# Shaping a minibinder against a DUF86 protein

The target is a DUF86 domain-containing protein from Bacteroidota, and the sequence used here may represent just one domain of it. Its binding site is largely helical, with nonpolar side chains lying among charged and polar ones, and takes in parts of the adjoining loops.

Target sequence: MNAETNKYLFDIQASIDTIISHLDGVTDLQHYKKDAKTIDAVERRLAIIGEALWKADKINNTLPITNKIKIIGLRHILVHDYDLIDDEAIWTICKKYLPVLKTEVMDILSKQ

The starting binder has 63 residues and three helices: NYSDEEKRKNFKEFVAVFDEHEAEEDEALASGDPELKKAFFDEMREKLPPPFRNIIAALKADL

Structure prediction before any mutation:
Amino acid sequence: MNAETNKYLFDIQASIDTIISHLDGVTDLQHYKKDAKTIDAVERRLAIIGEALWKADKINNTLPITNKIKIIGLRHILVHDYDLIDDEAIWTICKKYLPVLKTEVMDILSKQ
Amino acid sequence: NYSDEEKRKNFKEFVAVFDEHEAEEDEALASGDPELKKAFFDEMREKLPPPFRNIIAALKADL
Repeated sequence: MNAETNKYLFDIQASIDTIISHLDGVTDLQHYKKDAKTIDAVERRLAIIGEALWKADKINNTLPITNKIKIIGLRHILVHDYDLIDDEAIWTICKKYLPVLKTEVMDILSKQ
Repeated sequence: NYSDEEKRKNFKEFVAVFDEHEAEEDEALASGDPELKKAFFDEMREKLPPPFRNIIAALKADL
């Protein structure tokens, strides 16, 4: 595995763990929606994840990551078209898609 | 401007359209063939809710 690709995969892993830390103690969607600081921090980390995945994909387009286009597309939404997505969608991404991505990234890195 | 309900509906449709075309996505991206990529992104643009069509142009440039 290319060392630069590994760097981006580590950045994704660290950013997911940071989101998990931000969401620690945030028990449900209603608490999340009222927490502007957490919302801003999570959205920033999701944009970092999308950019890191795009850069990793540019180096190696065969990485076994599901939802790749959706994750890269999310960065475009968050940076340029934020009025297309609401806090519930972000919450769903964090709860449903990030665990899958974390597992996939860990699996890739474990095979080095 | 979109209501929260409209945003949620449109985002769910965005996800569903890509999920329904996962095999075509994989083939287009893995092939490196510009014509397969173009066909895939043209189809996604047609099937997505209108607010998400600009994102397809950005994704096409990225991928």

All structures and binding outcomes below come from computation, and none from experiment. Edits always refer to the binder, and each variant is built on, and compared with, the best design so far.

## Around the target's Ile69 and Lys70

In terms of predicted binding, F18L is an improvement over the starting design. Phe18, in the binder's first helix, rests against the target's Ile69 and Lys70, and leucine keeps both partners. Nearby, the binder's Asp19 gains a hydrogen bond to the target's Tyr97, and its Glu25 gains one to the backbone of the target's Lys68. The smaller side chain may let the helix settle more closely. F18L is carried forward.

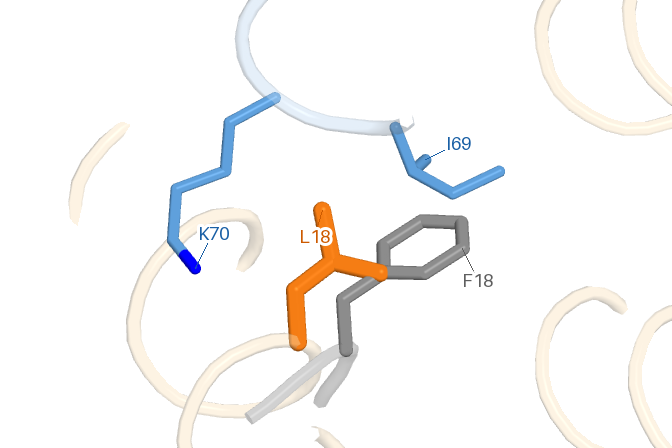
F18L beside the target's Ile69 and Lys70, with the old side chain in gray, the new one in orange and target residues in blue. Only one of the repeated predictions is pictured each time, with dashes for its possible hydrogen bonds; a bond that most other predictions lack is treated as absent in the text.

E25D, placed in the best design so far, shifts predicted binding sharply for the worse. Glu25, further along helix 1, lies against the target's Ile69 and hydrogen-bonds to the backbone at Lys68 and Ile69. The variant cannot be placed reliably on the target. Aspartate has the same charge but is one methylene shorter, which suggests that reach matters here. Glu25 stays.

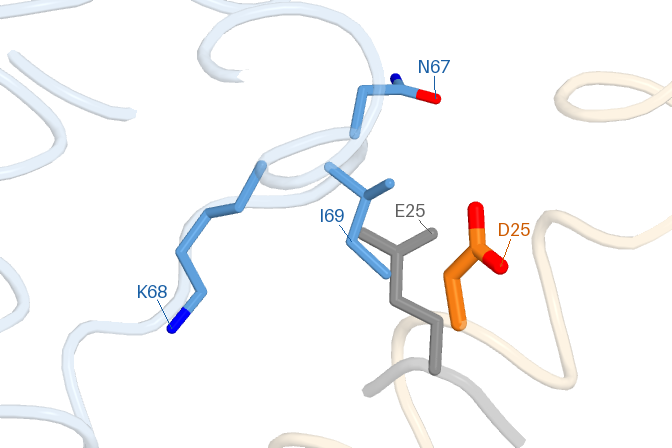
E25D with the target's Asn67, Lys68 and Ile69.

The variant combining R8H and L29W, modelled with the target, appears to be a stronger binder. Early in helix 1, Arg8 lies against the target's Glu88; histidine keeps that contact and adds a hydrogen bond to Asp86. At the far end of the helix, Leu29 touches the target's Lys68 and Ile69 and makes a backbone hydrogen bond with Asn61. Tryptophan keeps the Ile69 contact and hydrogen-bonds to Asp57 instead. Both new rings can donate a hydrogen bond to a carboxylate, but their contributions cannot be separated. Both edits are kept.

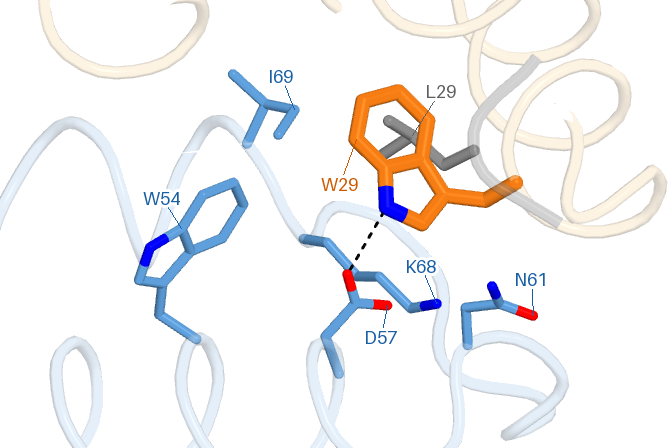
L29W with the target's Trp54, Asp57, Asn61, Lys68 and Ile69.

For predicted binding, D19S together with F41Y is a long step backward. The binder's Asp19 forms a salt bridge with the target's Lys70 and a hydrogen bond with Tyr97, while Phe41, in helix 2, leans on the target's Ile69. The variant yields no dependable complex. Serine removes a charge and tyrosine brings a hydroxyl to a nonpolar contact, so either could be responsible. Neither is kept.

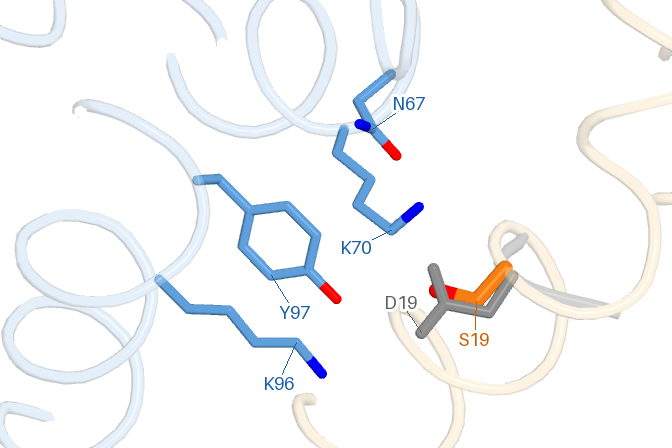
D19S, laid onto the earlier design's pose, with the target's Asn67, Lys70, Lys96 and Tyr97.

## Helices 1 and 3 across the middle of the site

I55V leaves predicted binding about where it was. Ile55, in the binder's third helix, sits against the target's His76 and Ile77. Valine reaches both and also touches Gly73. A slightly smaller branched side chain seems to serve equally well, and without a gain the design retains Ile55.

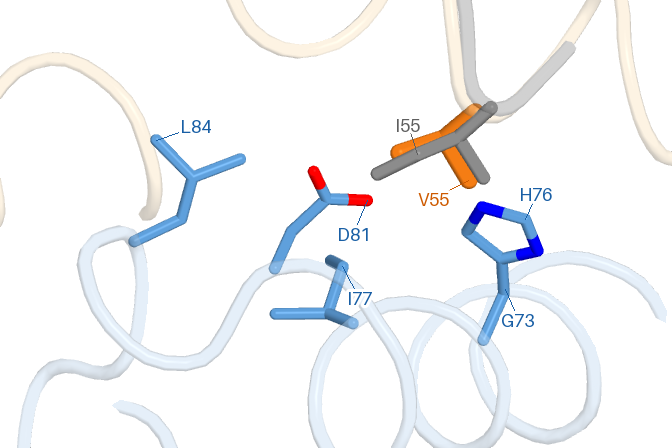
I55V with the target's Gly73, His76, Ile77, Asp81 and Leu84.

The D19N variant is seemingly a weaker binder in the model. Asparagine is close to aspartate in shape and still hydrogen-bonds to the target's Lys70 and Tyr97, but being neutral it cannot form the salt bridge to Lys70. This points to the charge as valuable, a reading also consistent with the earlier variant containing serine here. Asp19 stays.

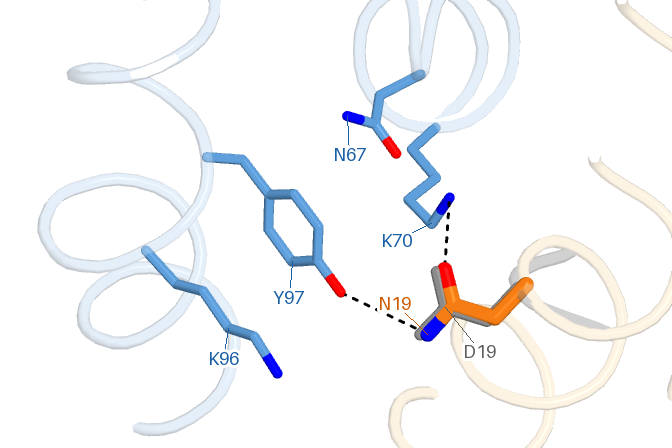
D19N with the target's Asn67, Lys70, Lys96 and Tyr97.

In terms of computed binding, V15L improves on the best design so far. Val15, in the middle of helix 1, touches the target's Lys70 and Tyr97. Leucine keeps Lys70 and exchanges Tyr97 for Thr92 and Ile93, while the binder's Asp19 picks up a salt bridge to the target's Lys96. The longer side chain plausibly fills this largely nonpolar patch better, and leucine also suits a helix better than valine does. V15L is carried forward.

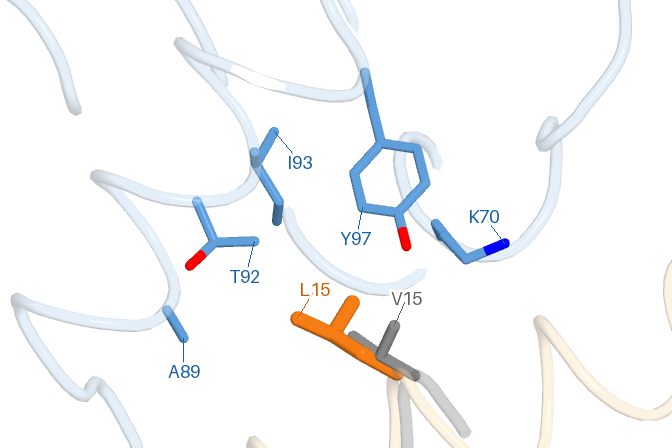
V15L with the target's Lys70, Ala89, Thr92, Ile93 and Tyr97.

## The binder's amino-terminal end

N1H produces no real shift in predicted binding. Asn1, in the binder's opening loop, only grazes the target's Asp83, and histidine does the same. A residue so far out on the rim probably has little to offer or to lose. Asn1 remains.

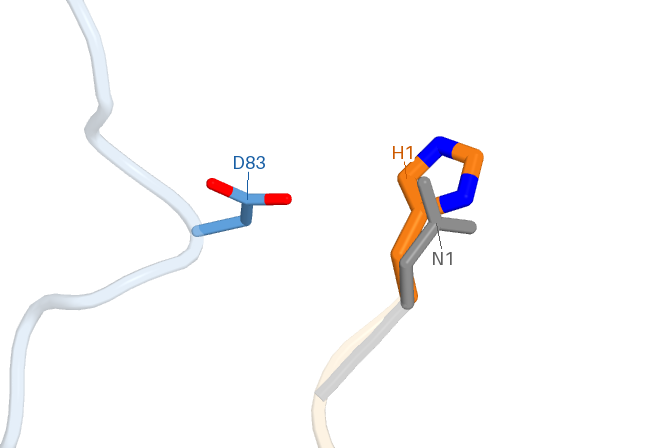
N1H with the target's Asp83.

The variant carrying D4P and F11M is modelled as a stronger binder. Position 4, at the start of helix 1, makes no lasting contact with the target as either aspartate or proline. Phe11 spreads over the target's Leu74, Ile77, Leu84, Ile85, Asp86 and Ala89, whereas methionine keeps only Ile77, Asp86 and Ala89. The binder's Phe14 also comes to touch the target's Gly73.

These contacts do not readily explain the gain. Flexible methionine may fit with less strain, while proline can suit the first turn of a helix and here removes a negative charge near the target's acidic Asp86. Neither edit is tested alone, and both are carried forward.

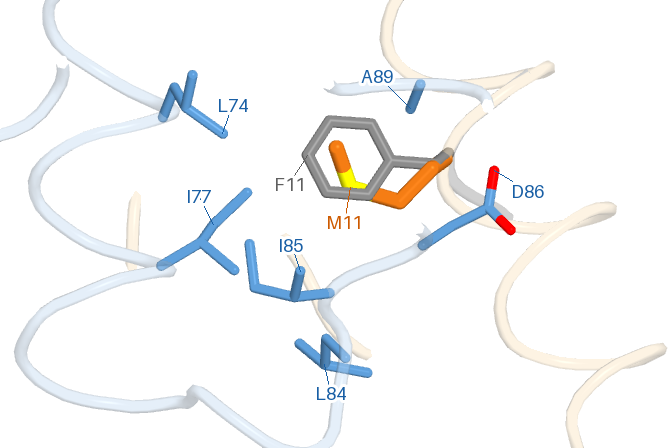
F11M with the target's Leu74, Ile77, Leu84, Ile85, Asp86 and Ala89.

## The flank from the target's Trp54 to Ile72

W29S paired with D62Q is a large step backward in predicted binding. The binder's Trp29 now covers the target's Lys68 and Ile69 and hydrogen-bonds to Asp57; serine offers only a hydrogen bond to Lys68. In helix 3, glutamine preserves the contacts of Asp62 with the target's Trp54, but loses the salt bridge and backbone hydrogen bond to Lys58. Lost nonpolar surface and lost charge pairing could each contribute. Both edits are dropped.

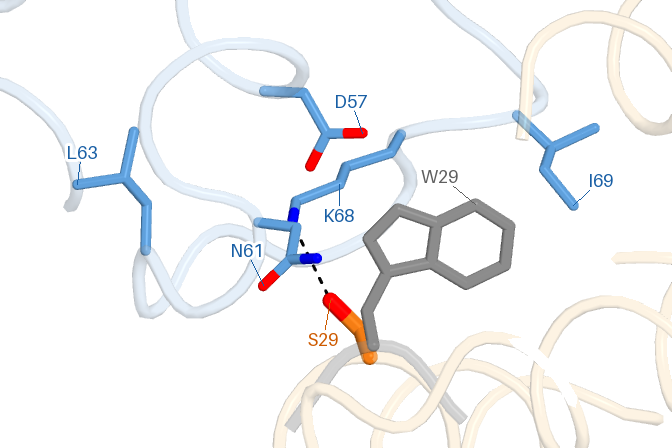
W29S with the target's Asp57, Asn61, Leu63, Lys68 and Ile69.

L59I, introduced into the best design so far, shifts predicted binding unfavorably. Leucine and isoleucine at this helix 3 position both meet the target's Ile72 and His76, so the direct contacts give no explanation. The binder's Asp62 does lose its salt bridge to the target's Lys58, and branching closer to the backbone may nudge the end of the helix. Leu59 stays.

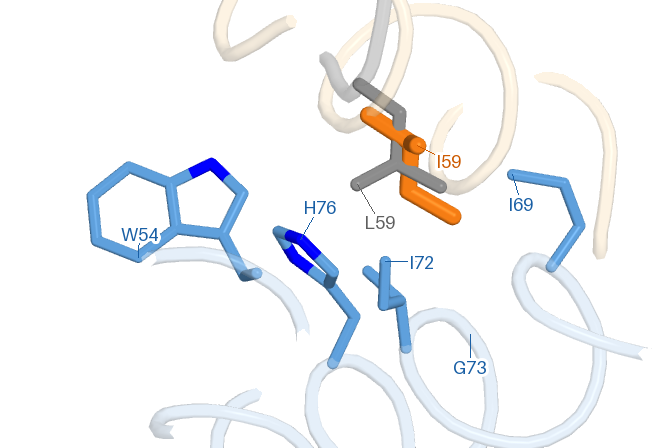
L59I with the target's Trp54, Ile69, Ile72, Gly73 and His76.

The variant with E25N and L59S appears, by computation, to be a much weaker binder. No trustworthy arrangement on the target emerges. Asparagine lacks the length and charge of Glu25, which bonds to the target's backbone at Lys68 and Ile69. Serine lacks the nonpolar bulk that Leu59 sets against the target's Ile72 and His76. Each position has already proved sensitive on its own, but the blame cannot be apportioned here. Neither edit is kept.

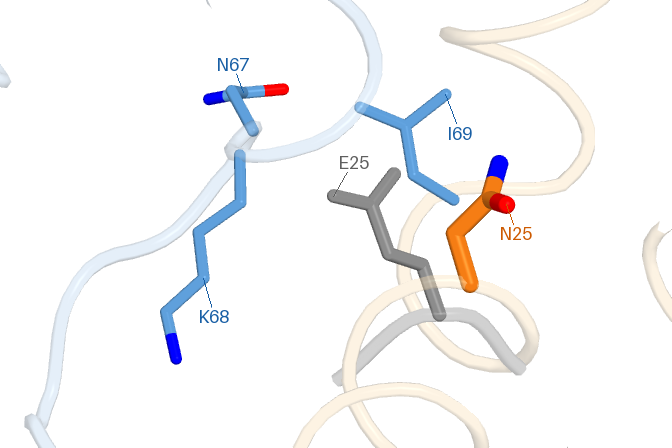
E25N with the target's Asn67, Lys68 and Ile69.

## Along the body of helix 1

In terms of predicted binding, D26G is neither a gain nor a loss. The binder's Asp26 only brushes the target's Thr66, and glycine makes no persistent contact. Unlike its neighbor Glu25, this side chain appears dispensable. The design keeps Asp26.

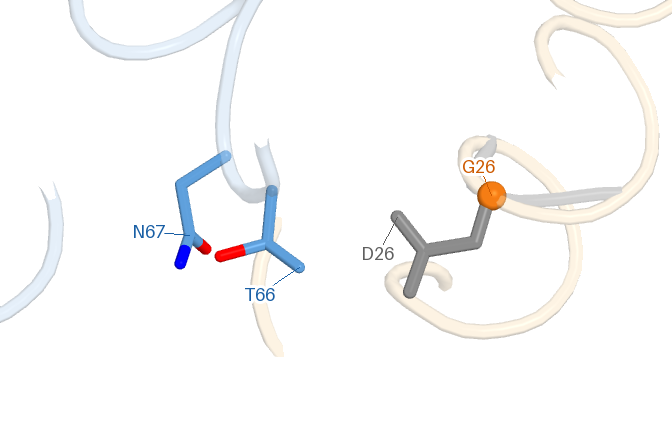
D26G with the target's Thr66 and Asn67.

L15N and F52I together move predicted binding far in the unfavorable direction. The binder's Leu15 fits against the target's Lys70, Thr92 and Ile93, and Phe52, in helix 3, covers the target's Ile77 and Leu84. The modelled variant finds no convincing position. A polar amide at one nonpolar contact and a smaller side chain at the other are both plausible causes. Both edits are dropped.

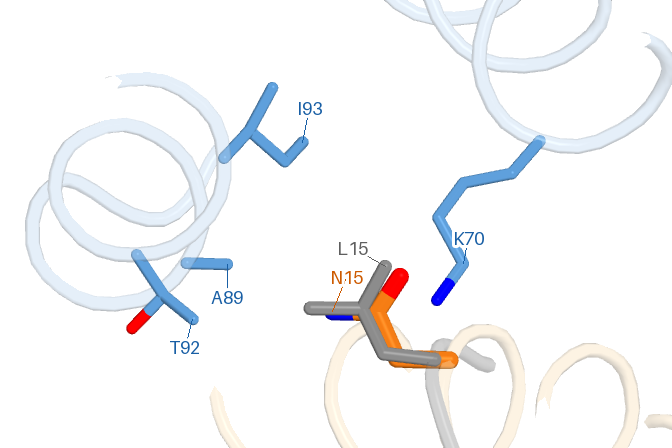
L15N with the target's Lys70, Ala89, Thr92 and Ile93.

The D26T variant is seemingly no different as a binder in the model. Threonine, like aspartate, makes only glancing contact with the target's Thr66. Taken with the glycine result, this suggests that position 26 matters little to the interface. Asp26 remains.

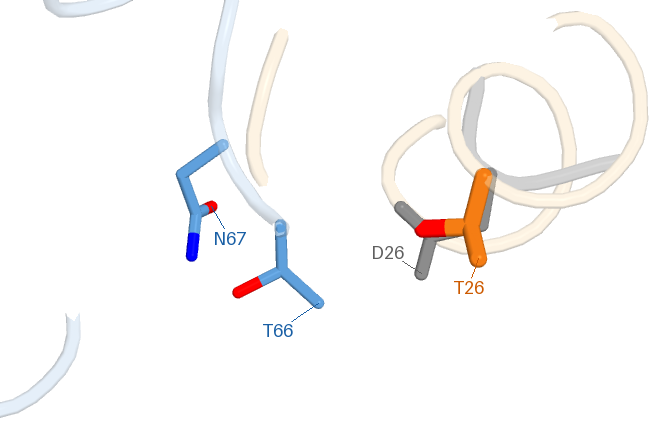
D26T with the target's Thr66 and Asn67.

For predicted binding, L18Y is a major step backward from the best design so far. Tyrosine touches the same target residues as leucine, Ile69 and Lys70, but further away the binder's Lys7 loses contact with the target's Ile85 and Asp86. A bulky ring may tilt the helix, which would agree with leucine's earlier advantage over phenylalanine, and the hydroxyl may be an added burden. Leu18 stays.

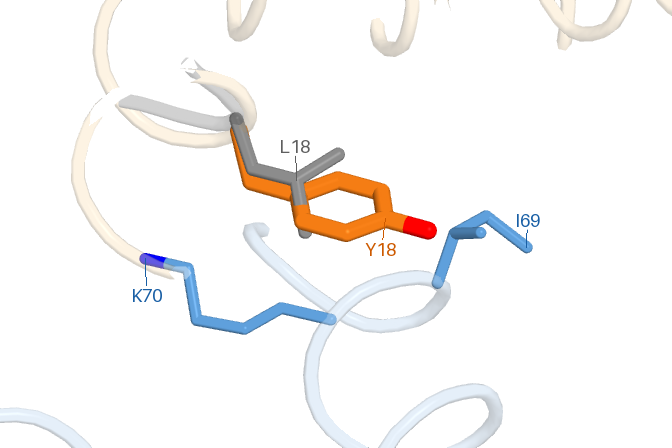
L18Y with the target's Ile69 and Lys70.

## The assembled interface

The best design overall carries D4P, R8H, F11M, V15L, F18L and L29W. It is predicted to bind far better than the starting design, and its interface is modelled with confidence.

Final sequence: NYSPEEKHKNMKEFLAVLDEHEAEEDEAWASGDPELKKAFFDEMREKLPPPFRNIIAALKADL

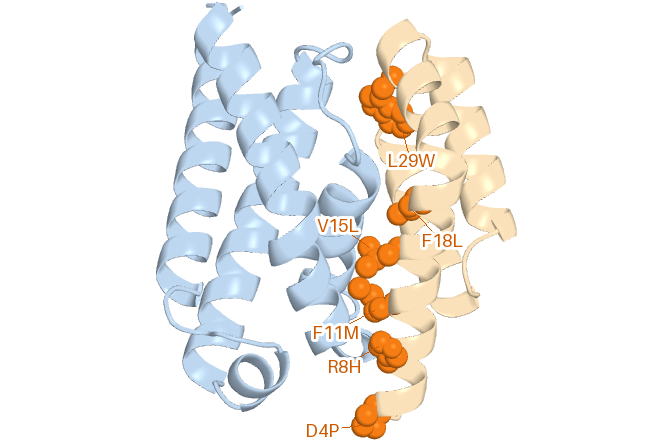
The whole final complex, with the target in pale blue, the binder in pale orange and the side chains that differ from the start as orange spheres.

## What this target wants from a binder

The predictions favor a nonpolar core of carefully chosen shapes. Leucine is preferred at binder position 15, against the target's Thr92 and Ile93, at 18, against Ile69 and Lys70, and at 59, against Ile72 and His76. Position 55 accepts isoleucine or valine. The binder's Met11, Phe14, Phe41 and Phe52 complete this surface, though none is tested individually.

Around the core, the models favor a negative charge at binder position 19 for the target's Lys70, and the full length of glutamate at 25 for the backbone of Lys68 and Ile69. The binder's His8, Trp29 and Asp62 pair with the target's Asp86, Asp57 and Lys58 respectively, but the evidence for them comes only from paired edits. Binder positions 1 and 26 tolerate the changes tried.

The predictions argue against aromatic rings at binder position 18, a shorter side chain at 25, a neutral one at 19 and isoleucine at 59. Less directly, they discourage small or polar replacements at 15, 29 and 59. Even conservative edits deserve caution, since a side chain can keep all its target neighbors and still change predicted binding.